# Ranking minibinder mutants against a DUF3219 family protein

The target is a DUF3219 family protein from Bacillales.

Target sequence: MDQTIIINDMEINAFNVQVGSTRKNGVTRITLSFDFEVTHAAYHDVTTLLYKNDFRVKVPEKNLEFPAAISSYSTSVVNLYEPGAVGNFNLELTEKE

Starting binder sequence: GPKEIFAYLKKMKGESKLSLKAQLMFDYFIGEAMKAQEKFDKEKAKGKGLNDKSQKKLLRKNIKLLKKLVKKFNLNKADVKIFKKIIKEMEKGL

The predicted pose of the binder on its target:
Amino acid sequence: MDQTIIINDMEINAFNVQVGSTRKNGVTRITLSFDFEVTHAAYHDVTTLLYKNDFRVKVPEKNLEFPAAISSYSTSVVNLYEPGAVGNFNLELTEKE
Amino acid sequence: GPKEIFAYLKKMKGESKLSLKAQLMFDYFIGEAMKAQEKFDKEKAKGKGLNDKSQKKLLRKNIKLLKKLVKKFNLNKADVKIFKKIIKEMEKGL
Repeated sequence: MDQTIIINDMEINAFNVQVGSTRKNGVTRITLSFDFEVTHAAYHDVTTLLYKNDFRVKVPEKNLEFPAAISSYSTSVVNLYEPGAVGNFNLELTEKE
Repeated sequence: GPKEIFAYLKKMKGESKLSLKAQLMFDYFIGEAMKAQEKFDKEKAKGKGLNDKSQKKLLRKNIKLLKKLVKKFNLNKADVKIFKKIIKEMEKGL
């Protein structure tokens, strides 16, 4: 089931969306984990966004909005330079102050 | 060529145990390099005068960018060692 996740101004069609929480030093923070596909055409924009690692994240269907940074990051090992290649990105974002 | 270089970068990304910061930097670099190569390929297809020398100039520019990013991100020793290996391999294409 796909859901829209907005990272800063970028709309992402995400799937396997899971909302949870984590606790460290008595503080509970929202976690958001999801997969999304990245095409050759989108790769530069996506990696430029993610590299900043400082986001305002919105999940409209869940009425969530919070500041976040990446806590976990993995990508499929696909050469996106090749025509027609599609990579899968898996992200975990954790709420920050 | 560029196809072989991107295949190598993909291989190193999959084989290497990079820190989170280094993984973000590496994907940013790959994105920058892919965009530059796409622009090069479009100009070559439309125009003239782009040859092996022009392609090596682009490779040199990409290597320089990676070196700059490695310094800028203040990566740990293990990450730096991996990128030094990558840079050395890319330089073989010059």

All structures and binding effects described here come from computation rather than measurement.

## 1. D27V+I30L+F73M

Q: Is D27V+I30L+F73M predicted to enhance binding over the starting design, the initial parent sequence?

A: No, it greatly reduces predicted binding and is dropped. In the parent sequence, binder Asp27 hydrogen-bonds to target Tyr43 and Tyr73, binder Ile30 rests against target Tyr43, and binder Phe73 meets target Tyr51. The mutant cannot be placed reliably on the target. Valine's inability to form those side-chain bonds is one possible cause.

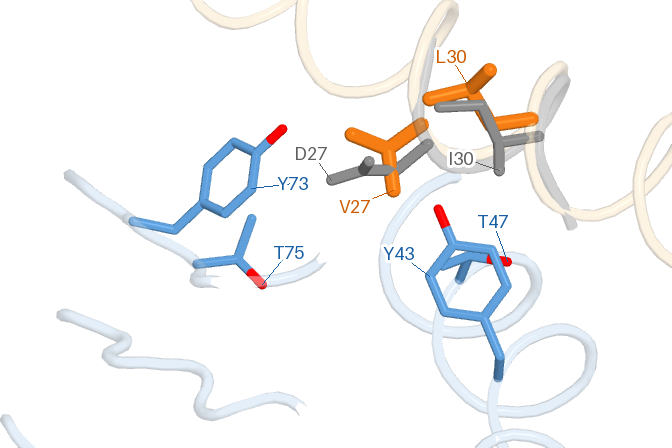
D27V+I30L near target Tyr43, Thr47 and Tyr73, with old side chains gray, new ones orange and target residues blue. The close-ups each come from a single predicted structure, whose polar contacts are dashed; the discussion ignores those that don't recur across predictions.

## 2. K10R+M34L

Q: Is K10R+M34L a predicted improvement over the parent sequence?

A: No, it is on par, so the parent sequence stays. On binder helix 1, arginine keeps lysine's charge and its contacts with target loop residues Val77, Val78 and Asn79. On helix 2, leucine loses target His40 but preserves methionine's hydrophobic contacts with target Tyr43, Leu80 and Tyr81.

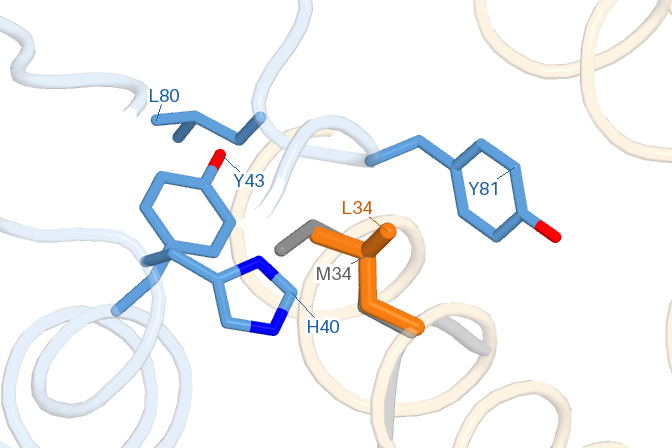
M34L beside target His40, Tyr43, Leu80 and Tyr81.

## 3. D27V+I30L+D41Y

Q: What is the computed verdict on D27V+I30L+D41Y: tighter, looser or the same binding?

A: Much looser, and the mutant is set aside. No dependable bound arrangement emerges. Binder helix 2 gives up the aspartates that hydrogen-bond to target Tyr43, Tyr73 and Tyr81. Suspicion falls on D27V+I30L, shared with mutant 1, though neither mutation is tested alone.

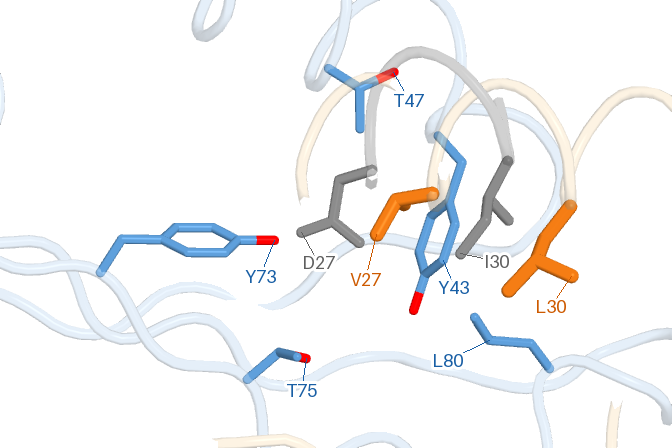
D27V+I30L with target Tyr43, Thr47, Tyr73 and Leu80.

## 4. Q23Y+K72V

Q: How would modelled binding shift if the binder took on Q23Y+K72V?

A: It would likely weaken sharply, so neither mutation is kept. Binder Tyr23 lies against target Tyr73, as glutamine does, while binder position 72 loses only a faint contact with target Tyr51. Binder Lys13 even gains a hydrogen bond to target Tyr43. These contacts do not explain the loss.

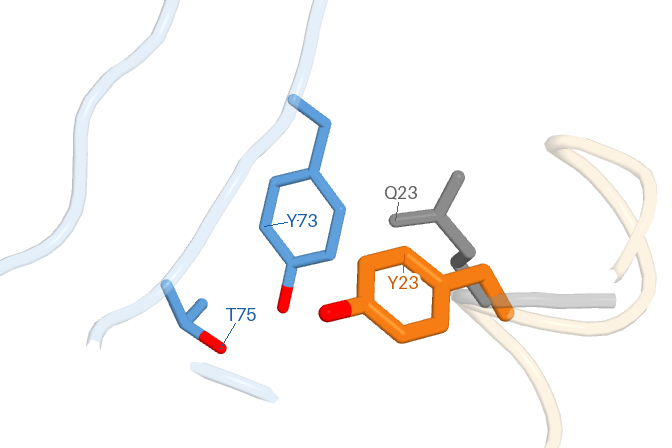
Q23Y next to target Tyr73 and Thr75.

## 5. G14A+S54D

Q: Does G14A+S54D enhance predicted binding?

A: No, it is essentially unaltered, and the parent sequence stands. The added methyl group of binder Ala14 settles against target Val77, which glycine only grazes, while binder Met34 loses target His40. Binder position 54 has no lasting target contact as serine or aspartate.

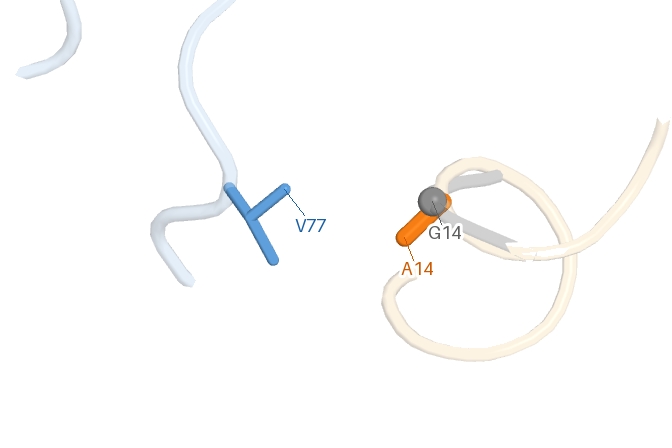
G14A beside target Val77.

## 6. K3Y+K10F+E38Y

Q: Is K3Y+K10F+E38Y expected to improve on the parent sequence?

A: Yes, it is a predicted improvement and becomes the parent sequence. Binder Phe10 trades lysine's contact with target Val77 for target Tyr43 and Leu80, plausible partners for a nonpolar ring. Binder Tyr3 replaces a marginally engaged lysine, meeting target Tyr81 and hydrogen-bonding to target Glu82. Binder position 38 still only brushes target His40. This mutant alone cannot apportion the credit.

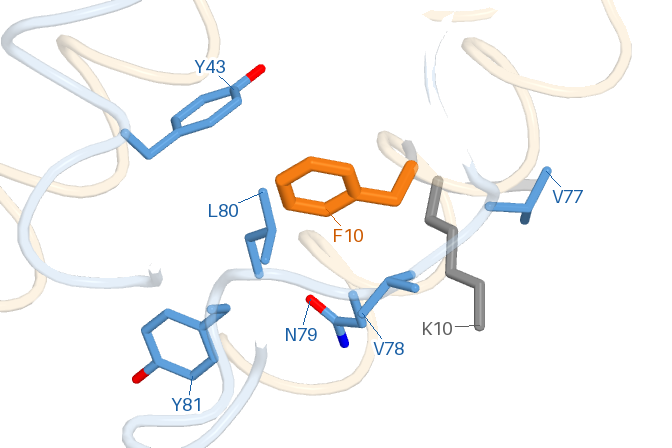
K10F with target Tyr43 and the stretch from Val77 to Tyr81.

## 7. A7L+F10Y+L20V

Q: Is predicted binding tighter, looser or the same with A7L+F10Y+L20V?

A: Looser, so the parent sequence is retained. Binder Tyr10 loses phenylalanine's contact with target Tyr43, perhaps because the extra hydroxyl fits poorly. The shorter binder Val20 scarcely reaches target Ile70, which leucine contacts. Either loss could matter, while binder position 7 stays at the fringe of target Asn79.

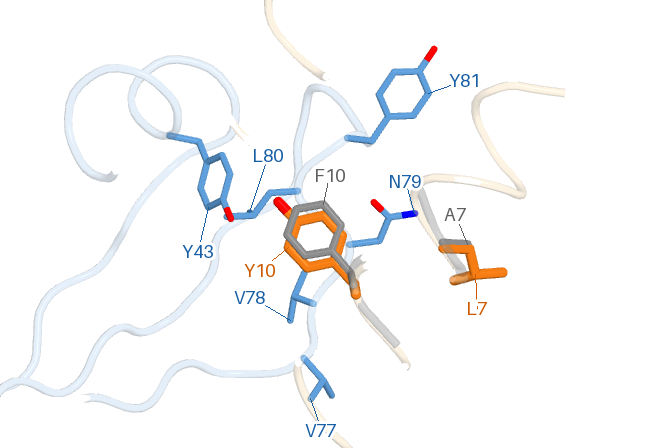
F10Y+A7L near target Tyr43, Val78, Asn79 and Leu80.

## 8. D27L+E32D+F73Y

Q: How would computed binding respond to D27L+E32D+F73Y?

A: It would likely weaken greatly, and the mutant is discarded. Binder Leu27 touches target Thr47, Leu50, Tyr73 and Phe89 but forfeits aspartate's hydrogen bonds. Binder Asp32, shorter than glutamate, loses the bond to target His44. The binder's new Tyr73 does hydrogen-bond to target Tyr51, but the added contacts apparently cannot replace the polar ones lost.

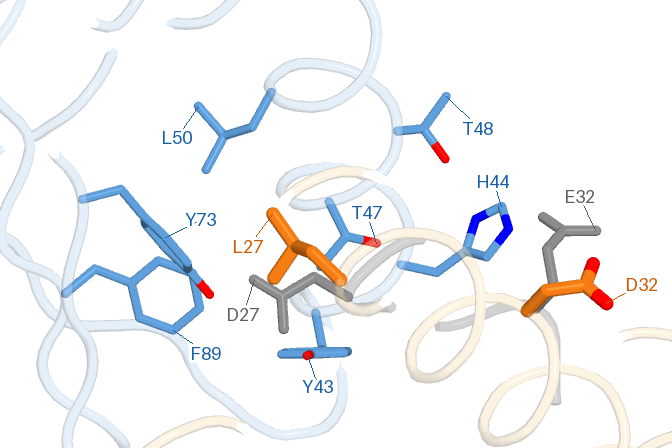
D27L+E32D with target Tyr43, His44, Thr47, Leu50, Tyr73 and Phe89.

## 9. G31S+Y38E

Q: Is G31S+Y38E expected to enhance binding?

A: Yes, it enhances predicted binding, and both mutations enter the parent sequence. Binder Gly31 only skims target helix residues Tyr43, His44 and Thr47. Serine sits against them and hydrogen-bonds to that threonine, suggesting room for a small polar group. Restored binder Glu38 bonds to target His40, so either mutation may contribute. The gain comes although binder Asp41 loses its bond to target Tyr81.

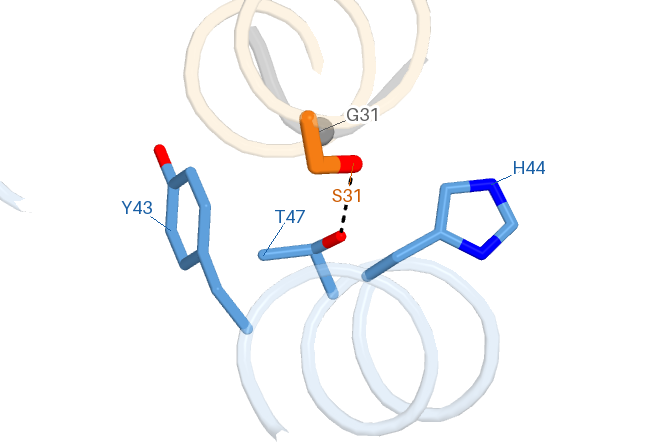
G31S facing target Tyr43, His44 and Thr47.

## 10. N62T+F73N

Q: Is N62T+F73N an improvement in modelled binding?

A: Yes, and it takes over as the parent sequence. On binder helix 3, Asn73 keeps phenylalanine's contact with target Tyr51 and adds a hydrogen bond, a plausible benefit of its amide. Binder Met25 also meets that tyrosine, while binder Glu38 loses its bond to target His40. Binder position 62 makes no persistent target contact, though an indirect effect remains possible.

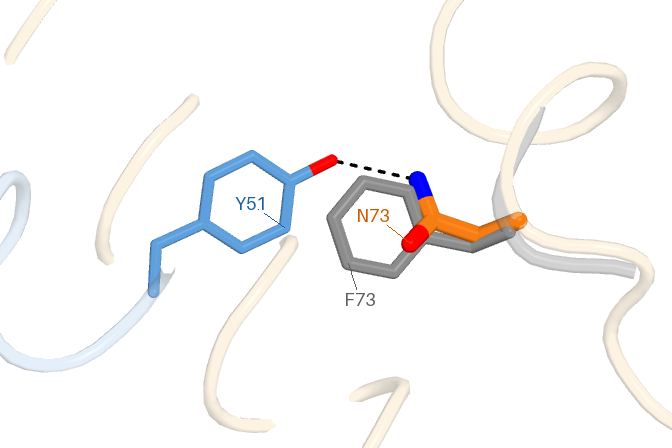
F73N beside target Tyr51.

## 11. L24Y+Q37V

Q: What is the predicted verdict on L24Y+Q37V: tighter, looser or the same?

A: About the same, so neither is carried forward. Binder Tyr24 exchanges leucine's contact with target Leu50 for target Tyr51 and hydrogen-bonds to target Asn53. Binder Val37 largely loses glutamine's contact with target Tyr81. Gains and losses may cancel, or both may be minor.

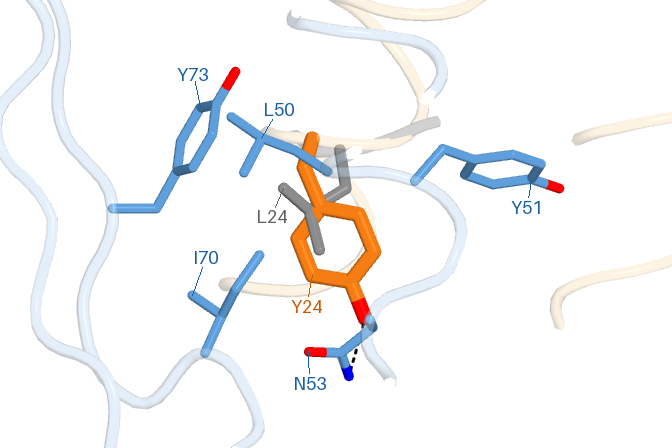
L24Y among target Leu50, Tyr51, Asn53, Ile70 and Tyr73.

## 12. Y3K+S54D+I82V

Q: How would predicted binding shift with Y3K+S54D+I82V?

A: It would probably not shift, and the parent sequence stays. Binder Lys3 still meets target Tyr81 but lacks tyrosine's hydrogen bond to target Glu82. Binder positions 54 and 82 have no stable target partners. The bond thus seems dispensable, which points to K10F as the likelier source of mutant 6's gain.

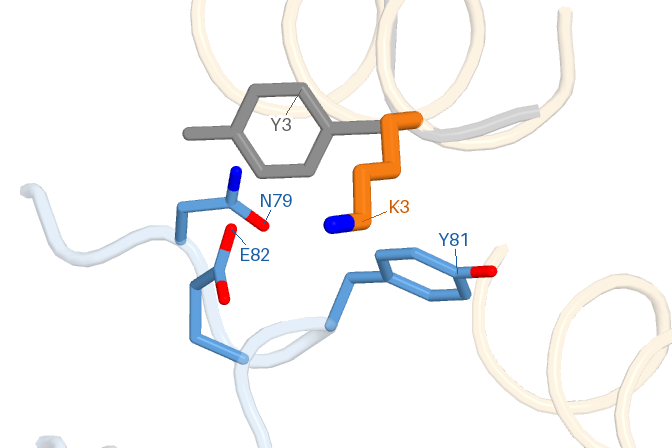
Y3K near target Asn79, Tyr81 and Glu82.

## 13. A7I+F10L+D27N

Q: Does A7I+F10L+D27N enhance computed binding?

A: No, it reduces it severely and is rejected. Binder Phe10 spans target Tyr43, Asn79, Leu80 and Tyr81, whereas leucine reaches only the asparagine. Binder Asn27, shaped like aspartate but uncharged, keeps the bond to target Tyr73 and loses those to target Tyr43. Binder position 7 remains peripheral. Releasing target Tyr43 from both positions may explain the drop.

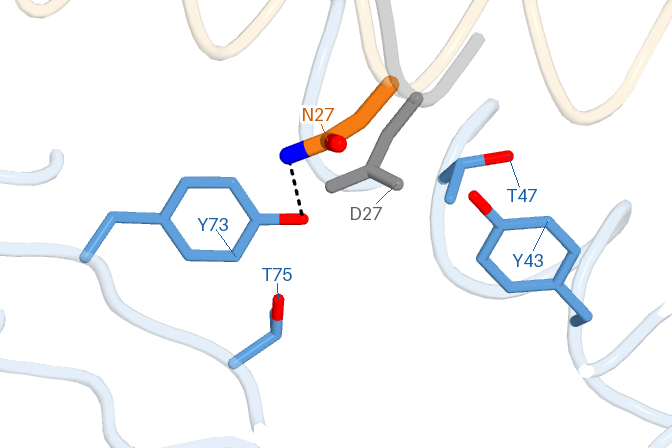
D27N with target Tyr43, Thr47, Tyr73 and Thr75.

## 14. E32R+K35L

Q: Is E32R+K35L predicted to improve on the parent sequence?

A: No, it is on par and is not adopted. Binder Arg32 leans on target His44 without glutamate's hydrogen bond, and binder Leu35 touches the same ring, as lysine does. Binder Ser31 picks up a bond to that histidine, possibly compensating. This patch seems to demand no particular charge.

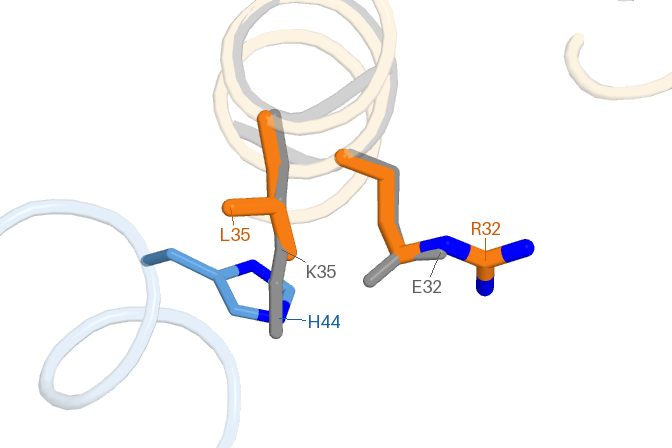
E32R+K35L around target His44.

## 15. F10W+L20S+D27S

Q: Does F10W+L20S+D27S give tighter, looser or the same modelled binding?

A: Far looser, leaving the parent sequence in place. The bulkier binder Trp10 hydrogen-bonds to target Asn79 but leaves target Tyr43 and Tyr81. Binder Ser20 bonds to the backbone of target Tyr73 but abandons target Ile70. Binder Ser27 keeps a bond to target Tyr73 and loses target Tyr43. New hydrogen bonds apparently do not offset these losses.

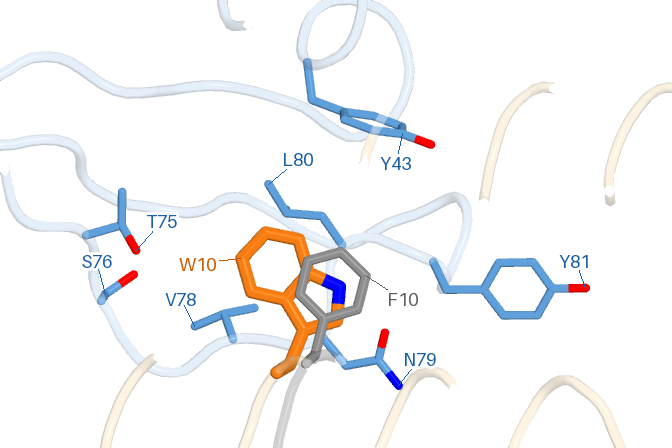
F10W near target Tyr43, Val78, Asn79, Leu80 and Tyr81.

## 16. P2V+E32R+A78S

Q: How would modelled binding change under P2V+E32R+A78S?

A: It would probably hold steady, so the parent sequence continues. Binder Val2 meets target Tyr81 more fully than proline, and binder position 78 has no regular target contact. As in mutant 14, binder Arg32 rests on target His44 while binder Ser31 takes over the hydrogen bonding, again suggesting a tolerant site.

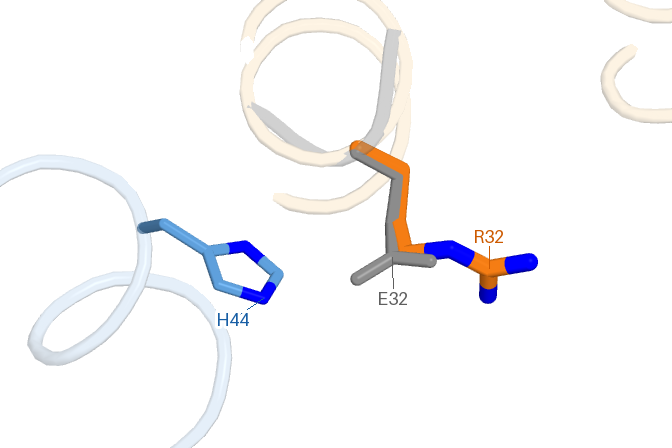
E32R beside target His44.

## 17. L20G+L24E+N73Y

Q: Is L20G+L24E+N73Y predicted to enhance binding?

A: No, predicted binding falls steeply, and the mutant is dropped. Its position on the target is too uncertain to assign contacts. In the parent sequence, binder Leu20 and Leu24 together cover target Leu50, Ile70 and Tyr73. Removing one side chain and charging the other probably spoils this hydrophobic patch. Replacing binder Asn73, which bonds to target Tyr51, may also matter.

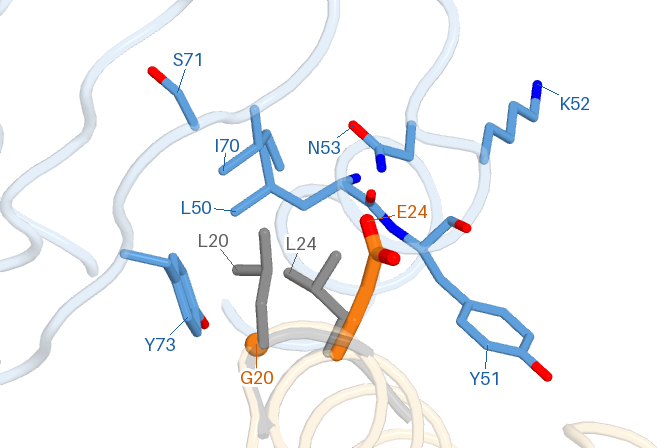
L24E+L20G, laid onto the parent sequence's pose, with target Leu50, Asn53, Ile70 and Tyr73.

## 18. A7E+L20Y

Q: Is A7E+L20Y a computed improvement over the parent sequence?

A: No, the two are level, and nothing is carried forward. Binder Tyr20 retains leucine's contacts with target strand residues Ile70, Ser71 and Tyr73 and adds target Ser72, so a large ring seems acceptable here. Binder Glu7, like alanine, hardly engages target Asn79.

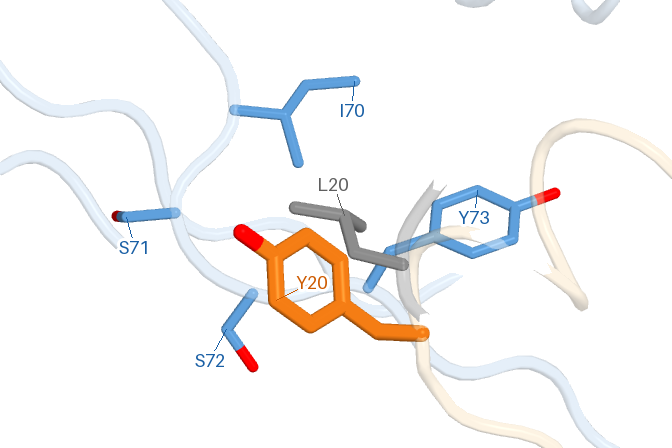
L20Y along target Ile70, Ser71, Ser72 and Tyr73.

## 19. F10R+Q23I+D27E

Q: What is the expected verdict on F10R+Q23I+D27E: tighter, looser or the same binding?

A: Looser in the prediction, so the parent sequence holds. Binder Glu27 preserves the carboxylate and its bonds to target Tyr43 and Tyr73, though a backbone bond to the former disappears. Binder Ile23 keeps glutamine's contact with target Tyr73. Binder Arg10 retains only target Asn79, making the lost aromatic packing a likely but unisolated cause.

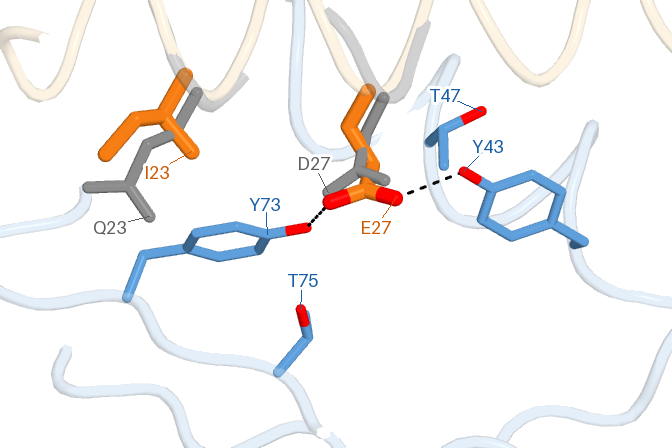
D27E+Q23I with target Tyr43, Thr47, Tyr73 and Thr75.

## The best design and what the target wants

Mutant 10 is the best overall. It carries K3Y+K10F+G31S+N62T+F73N relative to the start and is predicted to bind far better, with a confidently modelled interface.

Final binder sequence: GPYEIFAYLFKMKGESKLSLKAQLMFDYFISEAMKAQEKFDKEKAKGKGLNDKSQKKLLRKTIKLLKKLVKKNNLNKADVKIFKKIIKEMEKGL

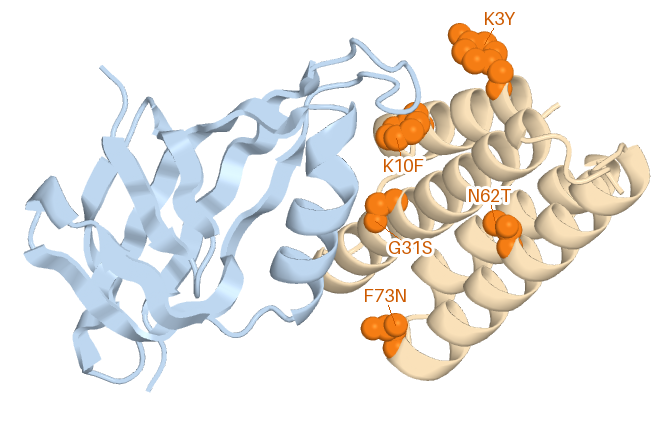
The whole final complex, with the target pale blue, the binder pale orange and side chains that differ from the start as orange spheres.

The predictions favor an interface carried by binder helix 2, with Asp27 hydrogen-bonding to target Tyr43 and Tyr73, supported by binder Phe10 against target Tyr43 and the loop from Asn79 to Tyr81. Every mutant replacing this aspartate or phenylalanine fares worse, although each carries other mutations too.

They also favor sizeable hydrophobic side chains at binder positions 20 and 24, over target Ile70 and Tyr73, with leucine retained and tyrosine tolerated. Small hydrogen-bonding side chains accompany gains at binder positions 31 (serine, facing target Thr47) and 73 (asparagine, facing target Tyr51). Binder positions 3, 32 and 35 appear more forgiving.

The predictions argue against removing the carboxylate at binder position 27, exchanging Phe10 even for another aromatic residue, or shrinking Leu20. The binder mutations L24E and Q23Y also merit caution, though each appears only once, in combination. An extra hydrogen bond is no guarantee of better predicted binding, especially when contact with target Tyr43 or Ile70 is lost along the way.